# Mutating a minibinder against a DUF503 domain-containing protein

The target is a DUF503 domain-containing protein from unclassified Candidatus Aminicenantes, possibly a single domain of it.

Target sequence: MVIGLLALEIFLPYSQSLKDKRKVLNTLRDRVHSRFNAAFAELDYQDKWQRSRIGIVTLNSQKGVVDQVLQKICRDVEENLEGEIILSEFHYF

Starting minibinder, 90 residues: SVEELFYALLLNLLDAVVDYGGAKRRLAKAEASGAADDKVEKAQGEVAKGKKEVKKNYKKVQKALKENPNHPSTPLVKYRADRIMQFANQ

This is the structural model for those sequences.
Amino acid sequence: MVIGLLALEIFLPYSQSLKDKRKVLNTLRDRVHSRFNAAFAELDYQDKWQRSRIGIVTLNSQKGVVDQVLQKICRDVEENLEGEIILSEFHYF
Amino acid sequence: SVEELFYALLLNLLDAVVDYGGAKRRLAKAEASGAADDKVEKAQGEVAKGKKEVKKNYKKVQKALKENPNHPSTPLVKYRADRIMQFANQ
């Protein structure tokens, strides 16, 4: 059993309120949930309008499958986020 | 490691840019609400300080990149720092 975590530090330059940020993150969460077998949460900076730390978690019997899924999620976020990924971290348990 | 240094500096730059944006928004709000002159001047000072912190942190990123020109992460860190600066300068 392998559990994978993708942690993302995100910059949201177009966000002008917590409401704007919630819209961006909710769209991202809904997209991840609809396309992948993964959980999504904001891990830090809940009080910041233009910064967020996001966690995305999946599991499988094989690390290669976990890694492939997280890499696909990371690319999908890069291509569809109204903002910038500043740092991406992959952790396996 | 060099990679850990790069991302610490990049995140410090991001913090400075986000804080600068906040200072600019507070100044705009004070001006729009007709706040007293001394409160507007204080807010202007916060904006000027924020601008200086952005430049300082950007220079730190640039120095680290220059000192590590062949590191595998150098092109991506440079790209991300320059993108952050584009939003700071708007």
């Amino acid at each position: 059993m392998v559990i994978g975590l993708l942690a993302l530090e995100i910059f949201l330059p177009y966000s002008q309120s917590l409401k704007d940020k919630r819209k961006v993150l909710n769209t991202l969460r809904d997209r991840v949930h609809s396309r992948f077998n993964a959980a999504f949460a904001e891990l830090d900076y809940q009080d910041k309008w233009q910064r967020s730390r996001i966690g995305i978690v999946t599991l499988n019997s094989q690390k290669g499958v976990v890694d492939q899924v997280l890499q696909k999620i990371c690319r999908d976020v890069e291509e569809n986020l109204e903002g910038e990924i500043i740092l991406s971290e992959f952790h396996y348990f | 490691s060099v990679e850990e240094l790069f991302y610490a500096l990049l995140l410090n730059l991001l913090d400075a840019v986000v804080d600068y944006g906040g200072a600019k928004r507070r100044l705009a709000k004070a001006e729009a609400s007709g706040a007293a002159d001394d409160k507007v001047e204080k807010a202007q000072g916060e904006v000027a300080k924020g601008k200086k912190e952005v430049k300082k942190n950007y220079k730190k990123v640039q120095k680290a990149l220059k000192e590590n020109p062949n590191h595998p992460s150098t092109p991506l860190v440079k790209y991300r720092a320059d993108r952050i600066m584009q939003f700071a300068n708007q």

The site lies mostly on the target's strands, where hydrophobic Phe11, Ile85, Ile86 and Leu87 are accompanied by charged Glu9, Arg51, Glu84 and Glu89. Loops add Pro13, Tyr14 and Gln50, and a helix supplies Glu78. The binder meets this surface with helices 1 and 3.

All structures and changes in binding here come from computation, not measurement. Each mutant is made from the best design so far, the incumbent, and compared with it.

## L11E

The L11E mutant's predicted affinity is lower than that of the starting design. Binder Leu11, on helix 1, rests against the target's Glu9 and Ile86. With glutamate there, the complex cannot be modelled with confidence, so the new contacts are unknown. A plausible explanation is that the mutation removes a hydrophobic partner for target Ile86 while placing a negative charge beside another. Leucine stays.

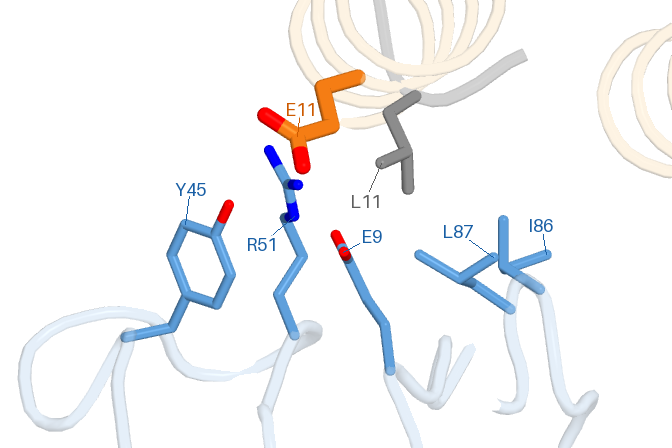
L11E, with the old side chain in gray, the new one in orange, and target Glu9, Tyr45, Arg51, Ile86 and Leu87 in blue. In every panel, a dashed line is a polar contact in that particular model; the text counts only contacts that most of the models share.

## V17L

The computed affinity conferred by V17L roughly equals that of the incumbent. Binder Val17, on helix 1, only grazes target Phe11, whereas the longer leucine settles against the ring. Elsewhere, binder Phe87 loses its contact with target Tyr14. The gain and loss may cancel, and the mutation is not carried forward.

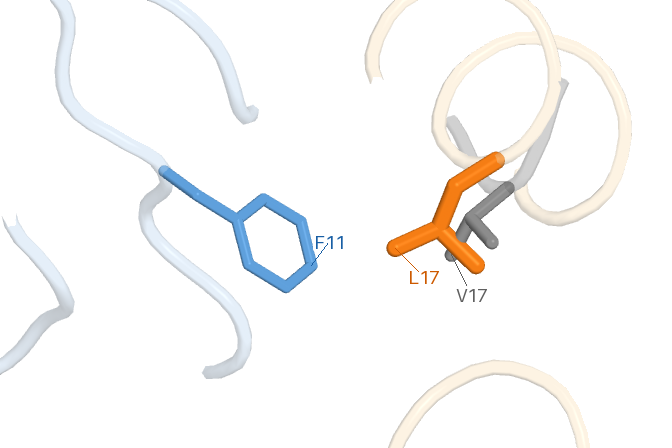
V17L beside the target's Phe11.

## D19R

If D19R is introduced, binding is expected to weaken greatly. Binder Asp19, on helix 1, makes only marginal contact with target Lys48, and the mutant has no reliable placement on the target. So faint a contact hardly explains the loss, but charges act at a distance, and arginine may turn an attraction to that lysine into repulsion. Aspartate is retained.

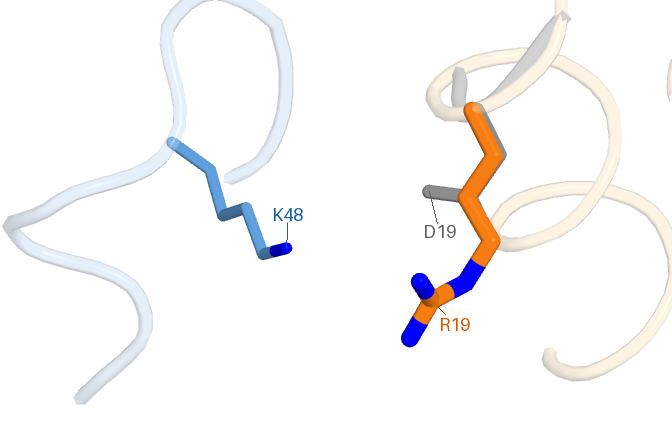
D19R laid onto the earlier design's pose, near target Lys48.

## R25K

R25K against the incumbent: about equivalent in predicted binding. Binder Arg25, on helix 1, lies against target Trp49; lysine instead forms a hydrogen bond to the backbone of target Gln16. One long, positive side chain replaces another and apparently trades contacts of similar worth. The incumbent is unchanged.

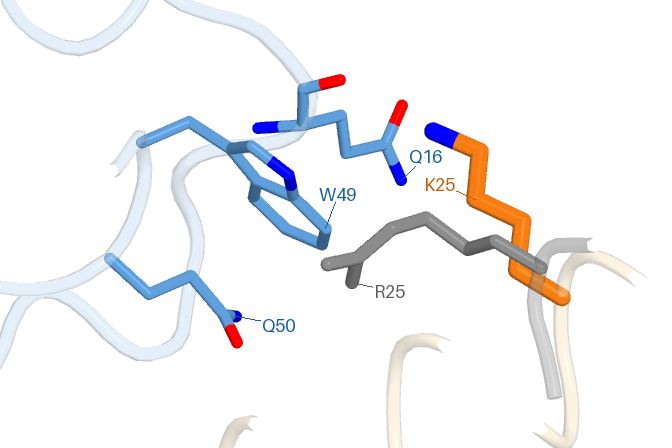
R25K with target Gln16, Trp49 and Gln50.

## R80N

The R80N mutant's modelled affinity is lower than the incumbent's. From helix 3, binder Arg80 hydrogen-bonds to the backbone of target Ile85 and Ile86 and also leans on Ile86. No trustworthy bound arrangement emerges for the mutant. Asparagine can donate hydrogen bonds too, but it is probably too short to reach the same backbone, and arginine stays.

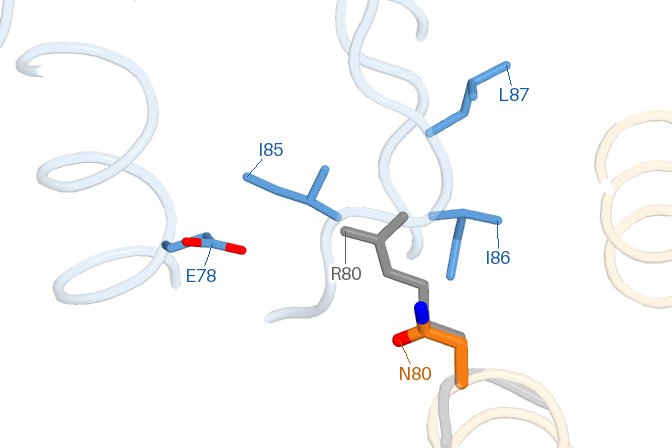
R80N superimposed on the earlier design's pose, with target Glu78, Ile85, Ile86 and Leu87.

## I84L

The predicted affinity conferred by I84L far exceeds that of the incumbent. At binder position 84, on helix 3, both isoleucine and leucine pack against target Phe11 and Ile86. The new contacts appear on helix 1, where binder Leu11 reaches target Leu87 and binder Arg25 hydrogen-bonds to target Gln50.

Leucine has the same volume as isoleucine but branches one carbon farther from the backbone. That change of shape may let the whole binder seat more snugly. The I84L mutant becomes the incumbent.

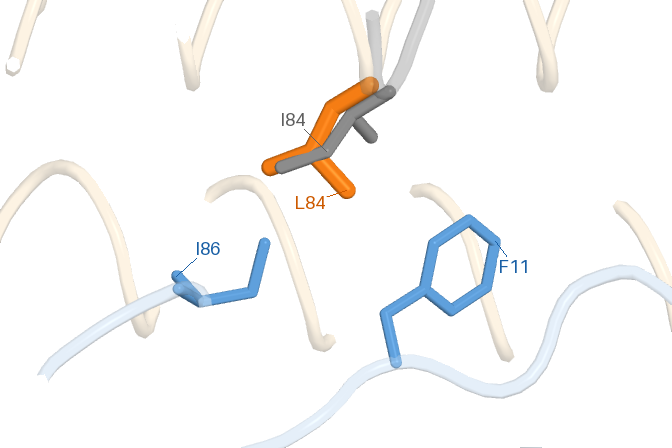
I84L with the target's Phe11 and Ile86.

## V18I

If V18I is added, binding is predicted to improve. Binder position 18, on helix 1, touches target Phe11 and Gln50 before and after the mutation. Isoleucine keeps valine's branch next to the backbone and adds a carbon, which may fill the space better.

The contacts alone do not account for the gain, since binder Leu10 and Leu14 lose their packing against target Ile86, as does binder Val17 against target Phe11. The incumbent is now I84L+V18I.

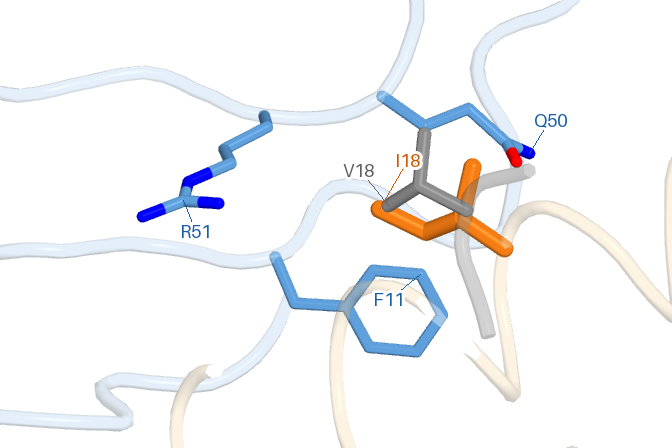
V18I among target Phe11, Gln50 and Arg51.

## I18L

I18L against the incumbent: far weaker in computed binding. Leucine at binder position 18 keeps the contacts with target Phe11 and Gln50 and adds one with target Arg51, so an extra contact need not be a benefit. Its forked end may crowd that arginine, which pairs with binder Asp15, in a way that valine and isoleucine do not. Isoleucine is kept.

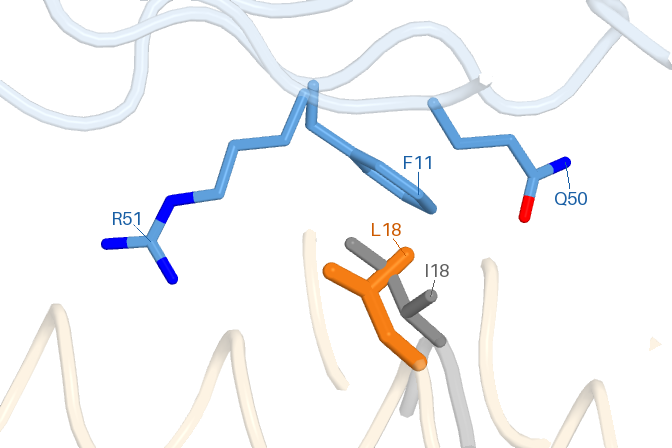
I18L with target Phe11, Gln50 and Arg51.

## R25L

Compared with the incumbent, the R25L mutant has a lower predicted affinity. Binder Arg25 now only brushes target Gln16 and Gln50, and leucine finds no lasting partner. Binder Leu10 and Phe87 regain their contacts with target Ile86 and Tyr14, respectively, so the contacts offer little explanation. A flexible, charged side chain may simply suit this polar edge better. The mutation is set aside.

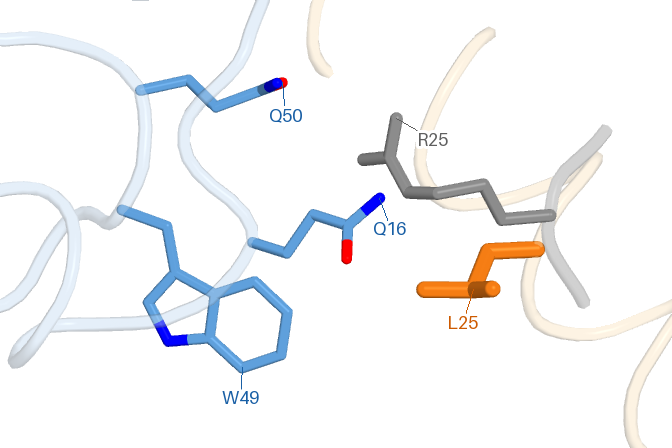
R25L near target Gln16, Trp49 and Gln50.

## R25K

In the I84L+V18I background, the modelled affinity conferred by R25K about equals the incumbent's. Lysine at binder position 25 skims target Gln16 and Gln50 just as arginine does. Taken with the leucine result, this suggests that charge or polarity matters more here than any particular hydrogen bond. Arginine remains.

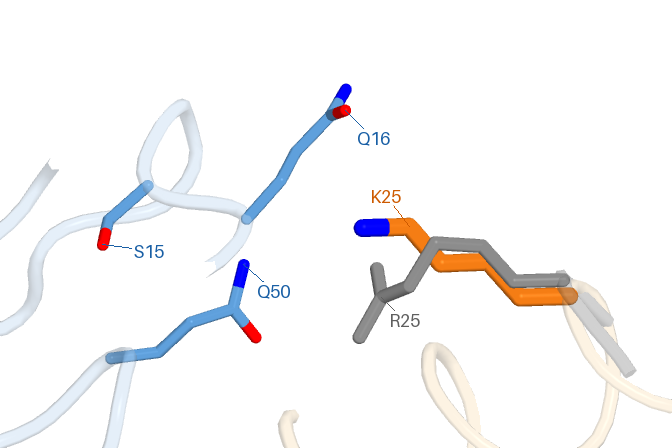
R25K near target Ser15, Gln16 and Gln50.

## L84V

If L84V is introduced, binding is expected to weaken. Binder Leu84 spans target Phe11 and Ile86, whereas the shorter valine loses the ring and scarcely reaches the isoleucine. Binder Leu10 picks up a contact with target Ile86, but this apparently cannot make up for an underfilled hydrophobic patch. Leucine stays.

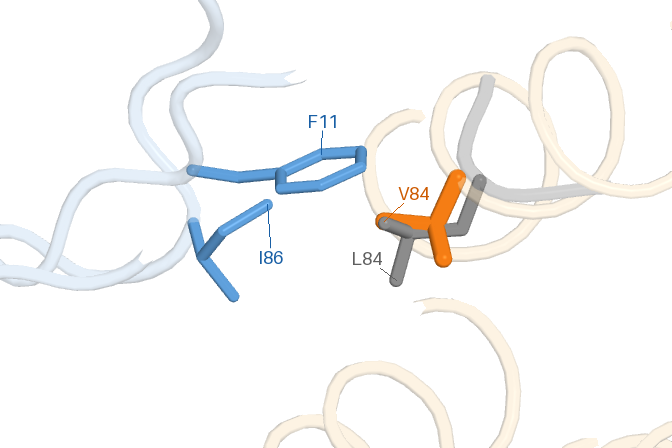
L84V beside target Phe11 and Ile86.

## D15Y

D15Y against the incumbent: much weaker, by prediction. Binder Asp15, on helix 1, forms a salt bridge with target Arg51, and the tyrosine mutant cannot be positioned on the target with any certainty. Tyrosine both removes the negative charge and adds a bulky ring, and either could contribute to the loss. Aspartate is kept.

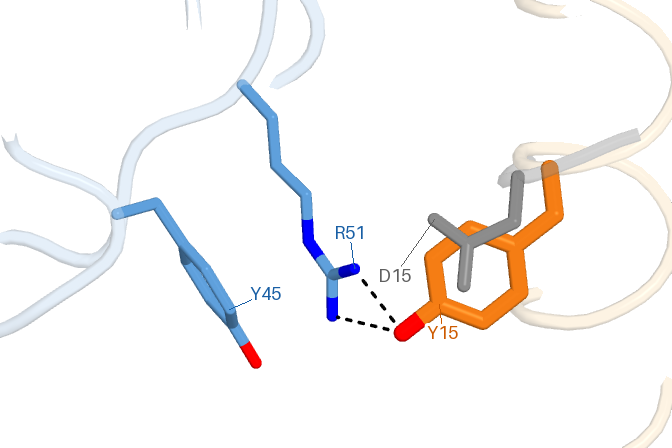
D15Y with target Tyr45 and Arg51.

## R83V

The R83V mutant's computed affinity is lower than the incumbent's. Binder Arg83, on helix 3, forms a salt bridge with target Glu84. Valine still touches the glutamate, and binder Leu10 gains a contact with target Ile86, but nonpolar packing seems a poor substitute for the charge pair. The incumbent stands.

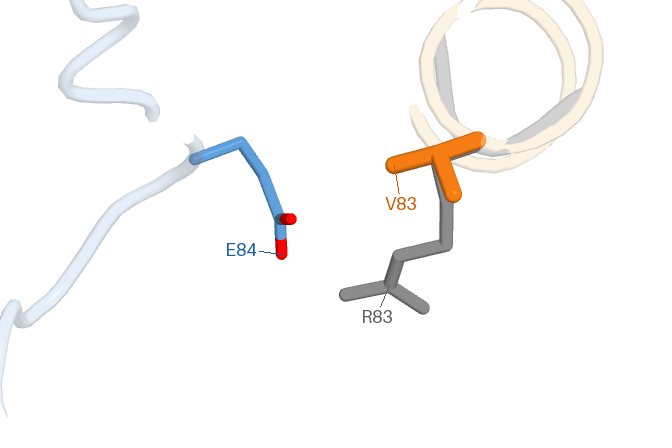
R83V next to target Glu84.

## Y7K

The predicted affinity conferred by Y7K exceeds that of the incumbent. Binder Tyr7, on helix 1, rests on target Leu87. Lysine preserves that contact, extends alongside target Glu89 and forms a salt bridge with it. The likely advantage is that both parts of lysine find a use: its hydrocarbon stem covers the leucine while its charged tip meets the glutamate. The incumbent becomes I84L+V18I+Y7K.

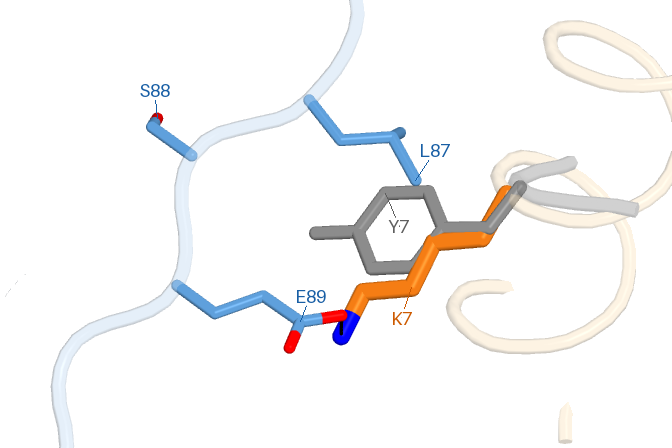
Y7K with target Leu87, Ser88 and Glu89.

## R83A

If R83A is introduced, modelled binding weakens. Cutting binder Arg83 back to alanine removes the salt bridge to target Glu84 and leaves no persistent contact. Valine touches the glutamate and alanine does not, yet both fall short, which points to the missing charge as the common cause. Arginine is retained.

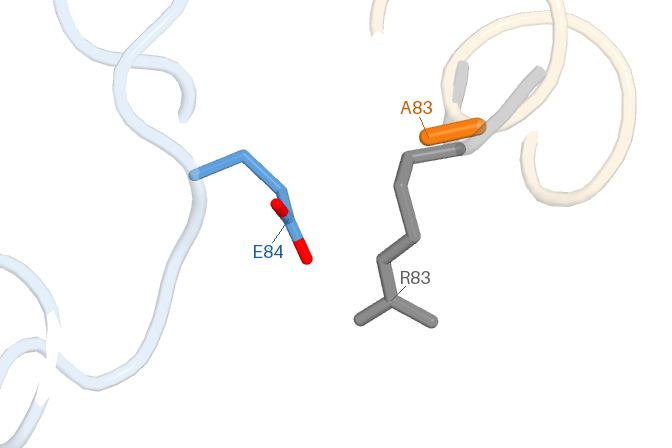
R83A next to target Glu84.

## K7W

K7W against the incumbent: weaker in predicted binding. Tryptophan at binder position 7 still covers target Leu87 but gives up both the packing and the salt bridge with target Glu89. Like tyrosine, it serves only the hydrophobic partner, which supports the inference that lysine's advantage lies in reaching the glutamate. Lysine stays.

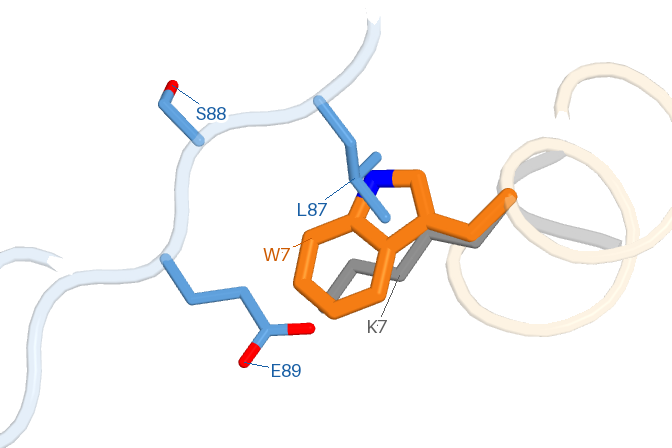
K7W with target Leu87, Ser88 and Glu89.

## R25L

With Y7K now present, the computed affinity conferred by R25L again trails that of the incumbent. Binder Arg25 has just a glancing contact with target Gln50, and leucine holds none. So small a difference explains little, although the repeated result fits a preference for a polar, positive residue here. The mutation is not kept.

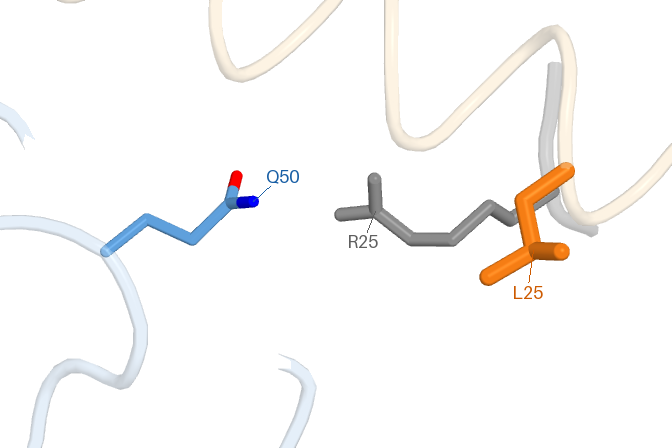
R25L near target Gln50.

## L14I

The L14I mutant's predicted affinity is far lower than the incumbent's. Binder Leu14, on helix 1, packs against both Phe11 and Arg51 of the target, while isoleucine retains only Phe11. Moving the branch toward the backbone may deprive the target arginine of support for its salt bridge with binder Asp15. Leucine remains.

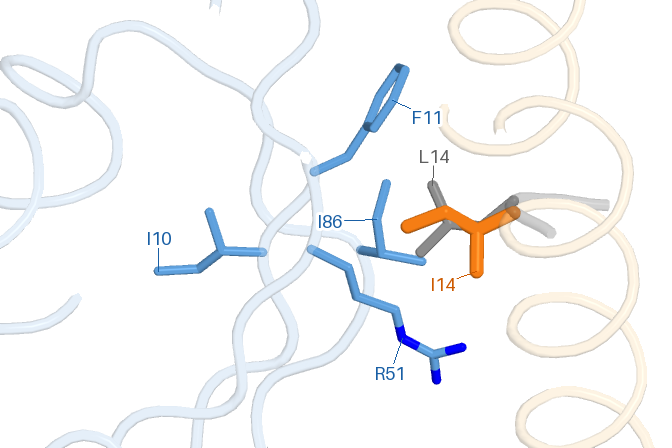
L14I among target Ile10, Phe11, Arg51 and Ile86.

## The final design

The best design overall is Y7K+V18I+I84L. It is predicted to bind far better than the starting design, and its interface is modelled with confidence.

Final sequence: SVEELFKALLLNLLDAVIDYGGAKRRLAKAEASGAADDKVEKAQGEVAKGKKEVKKNYKKVQKALKENPNHPSTPLVKYRADRLMQFANQ

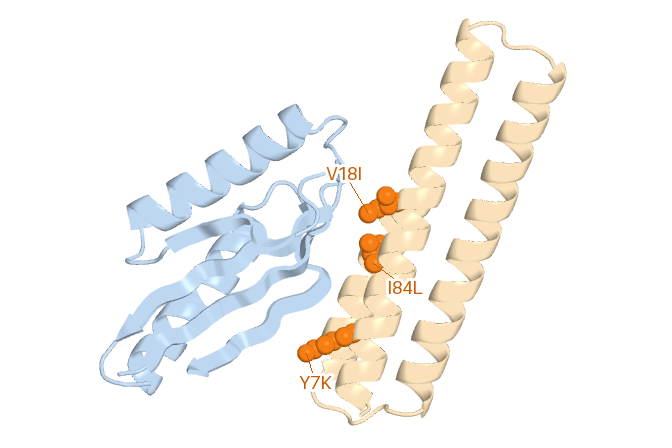
The whole final complex, with the target in pale blue, the binder in pale orange, and the side chains changed by Y7K+V18I+I84L as orange spheres.

## What this target wants from a binder

The predictions favor a closely fitted hydrophobic cluster around target Phe11, built from binder Leu14, Ile18, Leu84 and Phe87, the last of which also reaches target Pro13, Tyr14 and Glu84. Shape matters even at equal volume: of the residues tried, leucine is preferred at binder positions 14 and 84 and isoleucine at 18, and the other isomer is predicted to bind far more weakly in each case. Binder Leu11 extends the packing to target Glu9 and Leu87.

Around this cluster, the predictions favor complementary charges. Binder Lys7 pairs with target Glu89, binder Asp15 with target Arg51, and binder Arg83 with target Glu84. Binder Arg80 has the length to reach both target Glu78 and the backbone of target Ile85. At the binder's margins, aspartate is much preferred to arginine at position 19, and either arginine or lysine serves at 25.

The binder changes to avoid, by the same predictions, are replacing these charged residues with neutral ones, reversing the charge at 19, placing glutamate at 11 beside the target's Glu9, and shortening the side chain at 84 so that it no longer reaches the target's Phe11.